# Side-chain swaps in a minibinder for ferredoxin-4

The target is ferredoxin-4 from Rhodobacter capsulatus.

Target sequence: MDKATLTFTDVSITVNVPTGTRIIEMSEKVGSGITYGCREGECGTCMTHILEGSENLSEPTALEMRVLEENLGGKDDRLACQCRVLGGAVKVRPA

Starting binder: QRKKQRIRRLQRRTFRLYQRRFRKLQRKLLKVSGGDFDSPEAERIIDKISRLFKKWQRDMMRRIKRLKRKIAREQ

Computed backbone of the complex, before any changes:
Amino acid sequence: MDKATLTFTDVSITVNVPTGTRIIEMSEKVGSGITYGCREGECGTCMTHILEGSENLSEPTALEMRVLEENLGGKDDRLACQCRVLGGAVKVRPA
Amino acid sequence: QRKKQRIRRLQRRTFRLYQRRFRKLQRKLLKVSGGDFDSPEAERIIDKISRLFKKWQRDMMRRIKRLKRKIAREQ
Repeated sequence: MDKATLTFTDVSITVNVPTGTRIIEMSEKVGSGITYGCREGECGTCMTHILEGSENLSEPTALEMRVLEENLGGKDDRLACQCRVLGGAVKVRPA
Repeated sequence: QRKKQRIRRLQRRTFRLYQRRFRKLQRKLLKVSGGDFDSPEAERIIDKISRLFKKWQRDMMRRIKRLKRKIAREQ
């Protein structure tokens, strides 16, 4: 059974999730401050700071990298609506 | 780019308006589940959290839309 650990440090909640789970899916369920933006591709509102475990996350697409750049994201920032947890342990907070 | 910073600050401020309500539900969730959210009781609390999250998300988007209109008028 392939599970990963995902911690939302803004609300101090840790959950076990199936591998492949998007960060935004669990943020909604636990009530983290990580949310999703508008439907028009300015999705910087889901920008998420990765505190630990970036090696355990899906690779960003070219689209995600462009949106991160446009929204002043740093190297440790991802979009929760695009980012999946693949294993191990990951800790995040809103950017 | 200054517009995006103002929007992010508004996002954080709007979340703080809901923070106490989220924390109340989150405490209940943790008591019931211990971090394993498969039980029917945990699922009911998760549904309440999800509904509050959607309310906050809609409120935030309305406030962002108003801010964008205000910024457009400033220029």

All structures and binding effects described here are predicted by computation, and none has been measured.

## 1. What does F15M do in the binder's first helix?

Prediction: The variant is slightly less likely to bind, by the model, than the starting binder, which remains the reference. Binder F15 lies against target S32 and G33, whereas methionine keeps only G33. A flat ring probably covers these small residues better than a flexible chain does.

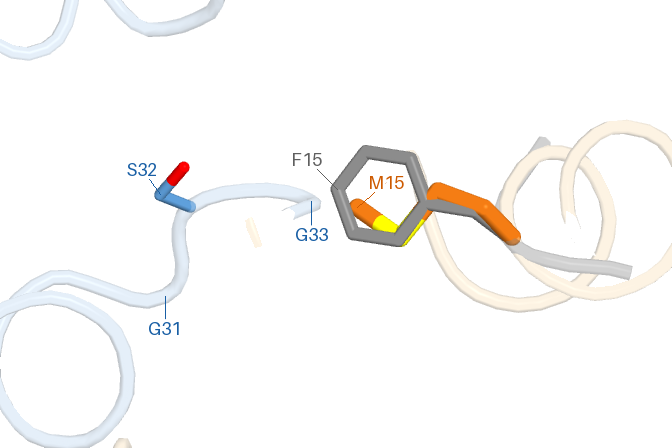
F15M beside target G31, S32 and G33, with the old side chain in gray, the new one in orange and target residues in blue. Throughout, dashed lines are the polar contacts of just the one model drawn; the text goes by what most predictions agree on, which may be fewer bonds.

## 2. How does Q57L fare in the second helix?

Prediction: This swap is expected to hurt greatly and is dropped. Binder Q57 rests against target Y36, but with leucine the model cannot place the binder reliably. The polar amide may matter here, though there are no trustworthy new contacts to explain the loss.

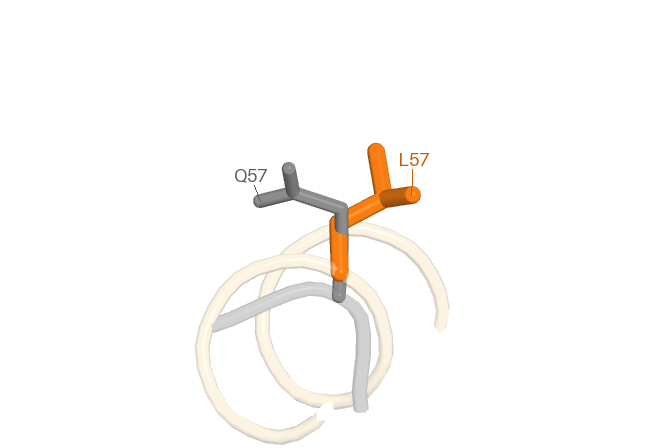
Q57L, with the old binder overlaid on the new pose and no target residue near enough to draw.

## 3. What follows from K4H, near the start of the first helix?

Prediction: The modelled chance of binding is about the same, so the reference keeps lysine. Binder K4 touches target E70 and N71. Histidine hydrogen-bonds to N71 and the E70 backbone, and also reaches L72. These bonds may only repay the cost of taking polar groups out of water.

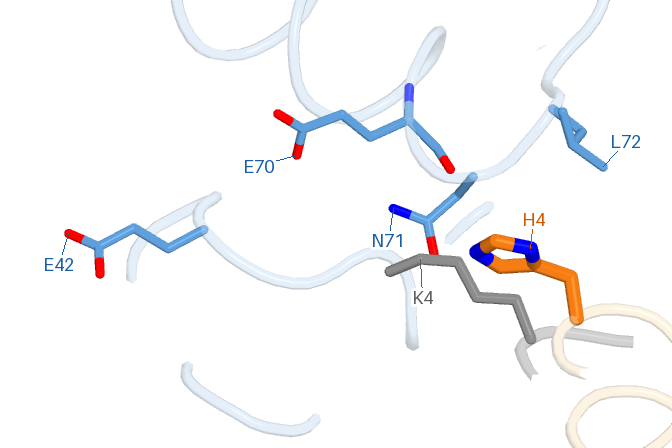
K4H with target E42, E70, N71 and L72.

## 4. Does M60H in the second helix make a difference?

Prediction: It is expected neither to help nor to hurt, and is not kept. Binder M60 sits against target T35, while histidine only grazes T35 and T45. Binder Q11 also shifts its hydrogen bond from the backbone of target T45 to that of G33. A close fit at position 60 seems dispensable.

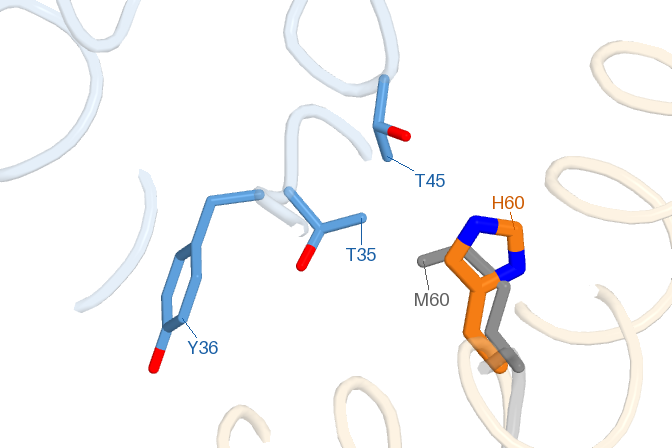
M60H near target T35, Y36 and T45.

## 5. What happens with I46V/K54R, both in the second helix?

Prediction: The pair is expected to help, and this variant becomes the reference. Valine preserves isoleucine's contact with target K29, and arginine preserves lysine's salt bridge to target E28. In the binder's loop, D36 gains a salt bridge to target K3 and a contact with N16, while binder S50 loses its hydrogen bond to E28. Better seating of the loop could explain the gain, but neither swap can be credited alone.

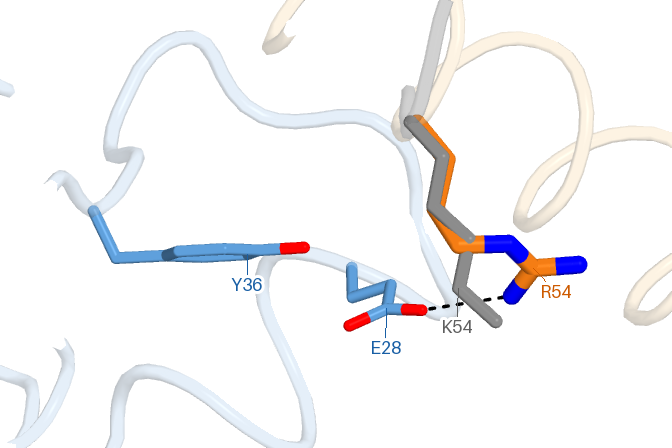
The K54R swap with target E28 and Y36.

## 6. How does the first helix respond to F15N?

Prediction: By the model, binding becomes far less likely, so F15 stays. The ring's contacts with target S32 and G33 vanish, and asparagine finds no lasting partner. Binder D36 also loses its links to target K3 and N16. A short polar side chain apparently cannot cover this patch, which methionine at least partly did.

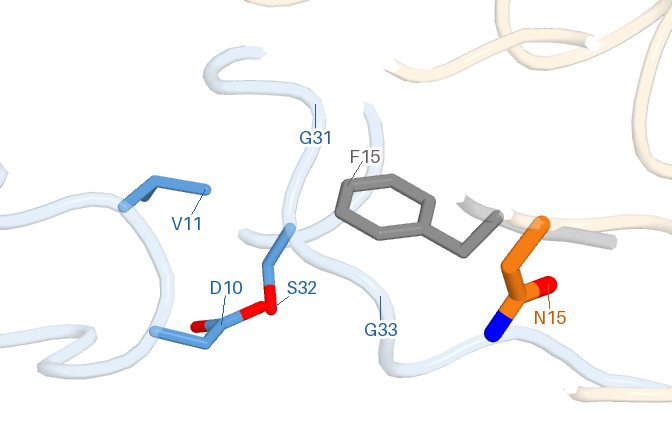
F15N alongside target D10, V11, G31, S32 and G33.

## 7. What about F15M/K65R, one swap in each helix?

Prediction: Together they are expected to hurt, and the reference is unchanged. Methionine only brushes target G31 and G33, where phenylalanine lay against S32 and G33. Binder position 65 makes no stable target contact as lysine or arginine. Given variant 1, the missing ring is the likelier cause.

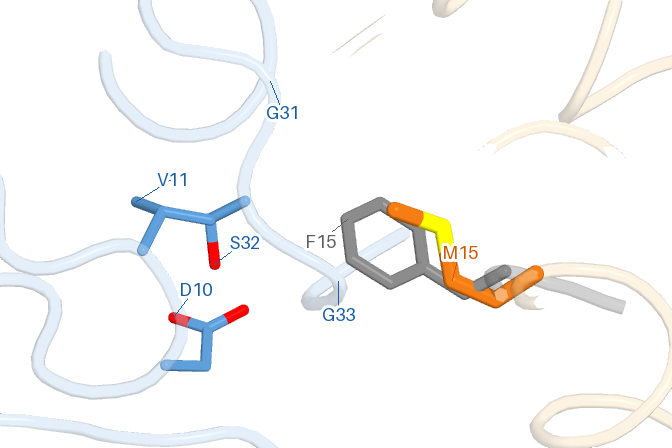
The F15M swap amid target D10, V11, G31, S32 and G33.

## 8. What is the effect of F22S, further along the first helix?

Prediction: The model makes this variant less likely to bind, and it is set aside. Binder F22 leans on target G31, while serine has no persistent contact. Binder Y18 and F53 pick up contacts with G31, but the salt bridge from binder D36 to target K3 disappears. Glycine leaves the backbone exposed, and a large ring plausibly suits that surface.

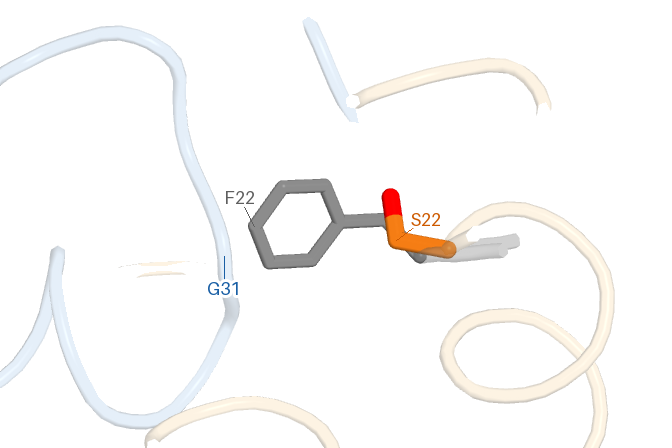
F22S next to target G31.

## 9. Does the choice of ring matter in W56F?

Prediction: This swap is expected to help slightly and joins the reference. On the binder's second helix, tryptophan touches target G33 and T35, while phenylalanine touches only T35. The smaller ring may fit more easily, but the contacts themselves do not explain the gain.

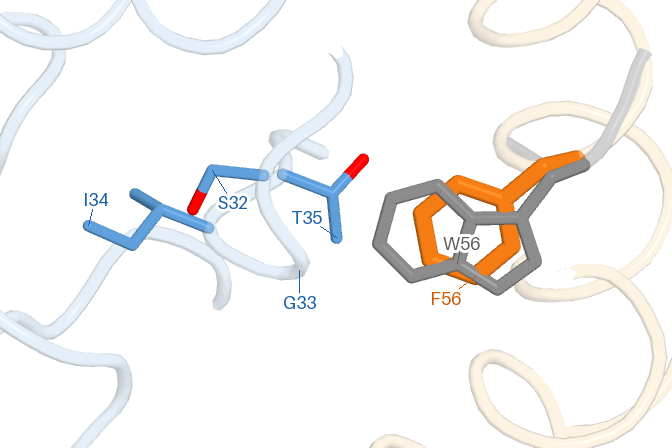
W56F with target S32, G33, I34 and T35.

## 10. What does K65R do by itself?

Prediction: The variant is about as likely to bind as the reference, by the model, and lysine is retained. Neither positive side chain engages the target steadily from this second-helix position. Elsewhere, binder R8 trades a hydrogen bond to the backbone of target N71 for one to G44. The neutral result supports F15M as the source of the loss in variant 7.

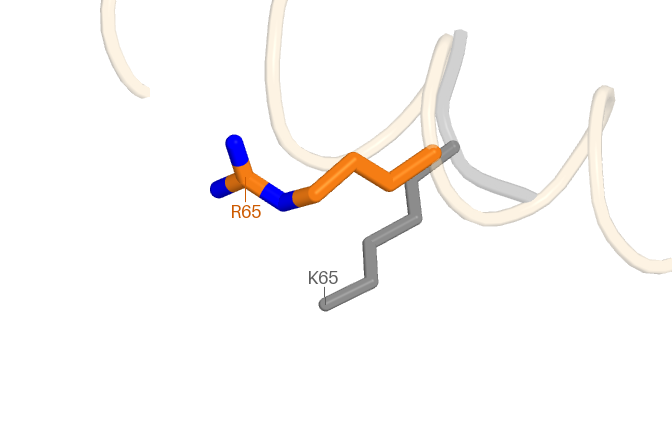
K65R, with no target residue close enough to show.

## 11. How does M60L compare with the reference?

Prediction: Binding is slightly more likely in the model, so leucine is carried forward. In the reference, binder M60 contacts target T35 and T45, which leucine only skims. Binder Q11 gains a hydrogen bond to the backbone of target G33, but it did so with histidine too, without benefit. Leucine's nonpolar, helix-favoring character may be the difference.

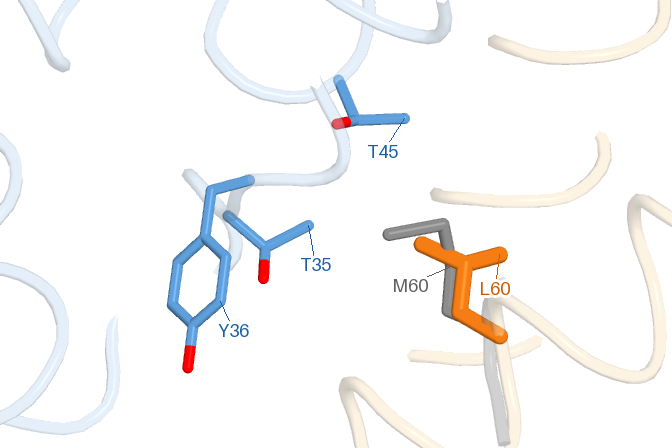
M60L beside target T35, Y36 and T45.

## 12. What comes of K4P in the first helix?

Prediction: Proline is expected to help, and the variant becomes the reference. Binder K4 contacts only target N71 at this stage, while proline meets both N71 and L72. Binder R8 also reaches target A95. Histidine touched L72 without a gain, so rigidity may be what counts: proline disrupts the middle of a helix but is often well accommodated in its first turn.

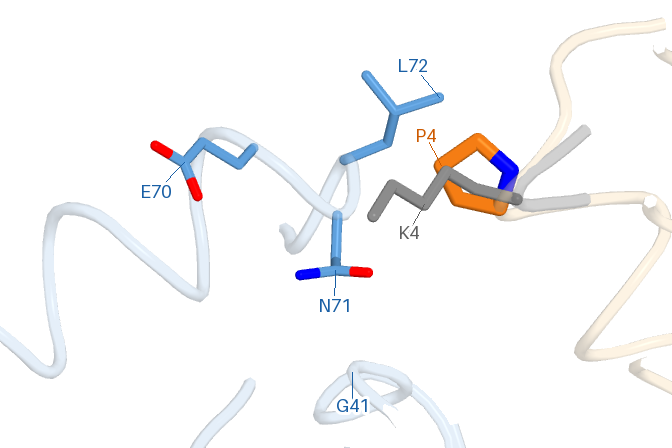
K4P near target G41, E70, N71 and L72.

## 13. Where does I49Q in the second helix lead?

Prediction: The variant is less likely to bind, according to the model, and isoleucine stays. Binder I49 makes a nonpolar contact with target V30. Glutamine still touches V30, hydrogen-bonds to its backbone and reaches G31. However, binder Q26, L30 and G35 lose contacts with target V11, I13 and N16, respectively. Burying an amide and unsettling that region may cost more than the new bond returns.

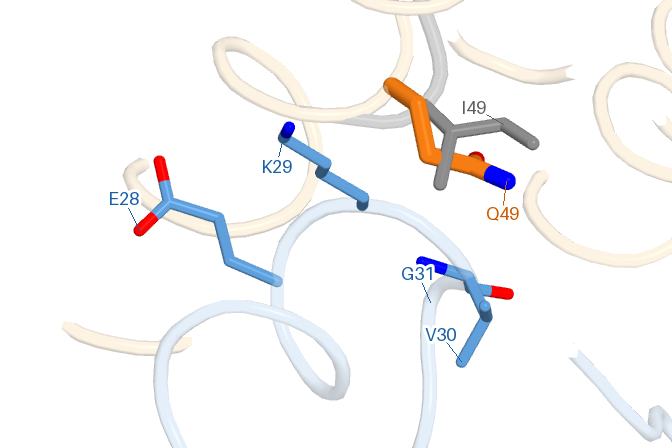
I49Q with target E28, K29, V30 and G31.

## 14. What changes with P4N?

Prediction: The swap is expected to hurt, so the reference keeps proline. Asparagine hydrogen-bonds to target N71 but gives up proline's contact with L72, and binder R8 loses its hydrogen bond to the N71 backbone. This fits the idea that a rigid, nonpolar residue serves here better than a hydrogen-bonding one.

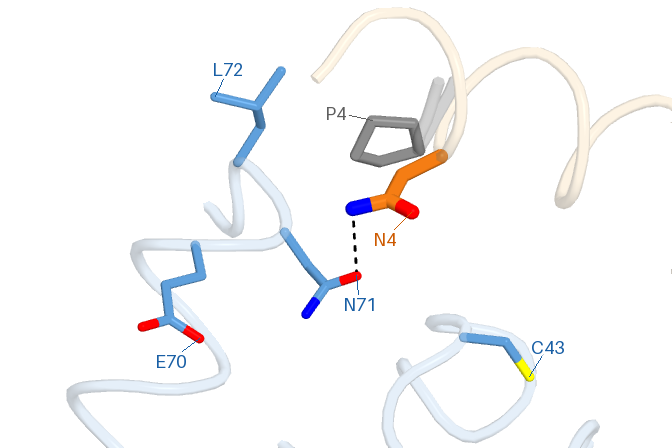
P4N alongside target C43, E70, N71 and L72.

## Which design comes out ahead?

The best design carries K4P/I46V/K54R/W56F/M60L. By the model, it is far more likely to bind than the starting binder, and its interface is predicted with confidence.

Final binder: QRKPQRIRRLQRRTFRLYQRRFRKLQRKLLKVSGGDFDSPEAERIVDKISRLFRKFQRDLMRRIKRLKRKIAREQ

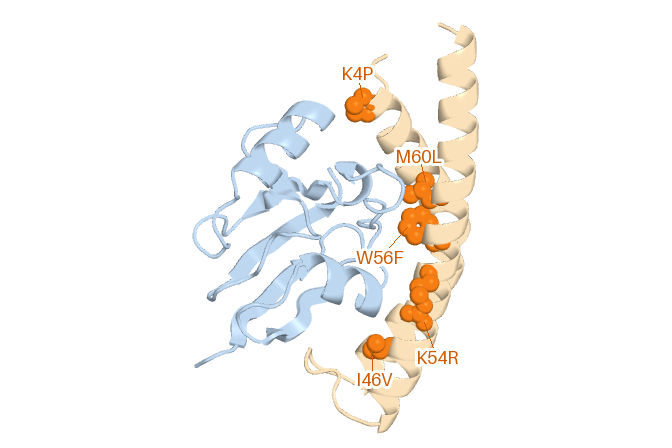
The whole final complex, with the target in pale blue, the binder in pale orange and side chains that differ from the start as orange spheres.

## What does this target want from a binder?

The predictions favor aromatic cover for the target loop from G31 to Y36. Binder F15 and F22 lie over its glycine-rich beginning, while F53 and F56 cover the stretch around target T35. Phenylalanine does best among the residues tried at 15 and 22, and slightly outdoes tryptophan at 56. Nonpolar side chains are also preferred at 49 (isoleucine, against target V30), at 4 (proline, beside target N71 and L72) and, narrowly, as leucine at 60.

Polar contacts complete the modelled interface. Binder Q57 hydrogen-bonds to the backbone of target Y36, and binder R54, favored together with V46, pairs with target E28. Binder R8, Q11 and Q26 bond to the target's backbone, while D36 and K68 form salt bridges with target K3 and E42, though no swap tests these positions.

The predictions argue most strongly against asparagine at 15 and leucine at 57. They also disfavor serine at 22, glutamine at 49, asparagine in place of proline at 4 and, more mildly, methionine at 15. An added hydrogen bond is not enough to improve predicted binding, particularly when it displaces a well-fitting nonpolar side chain.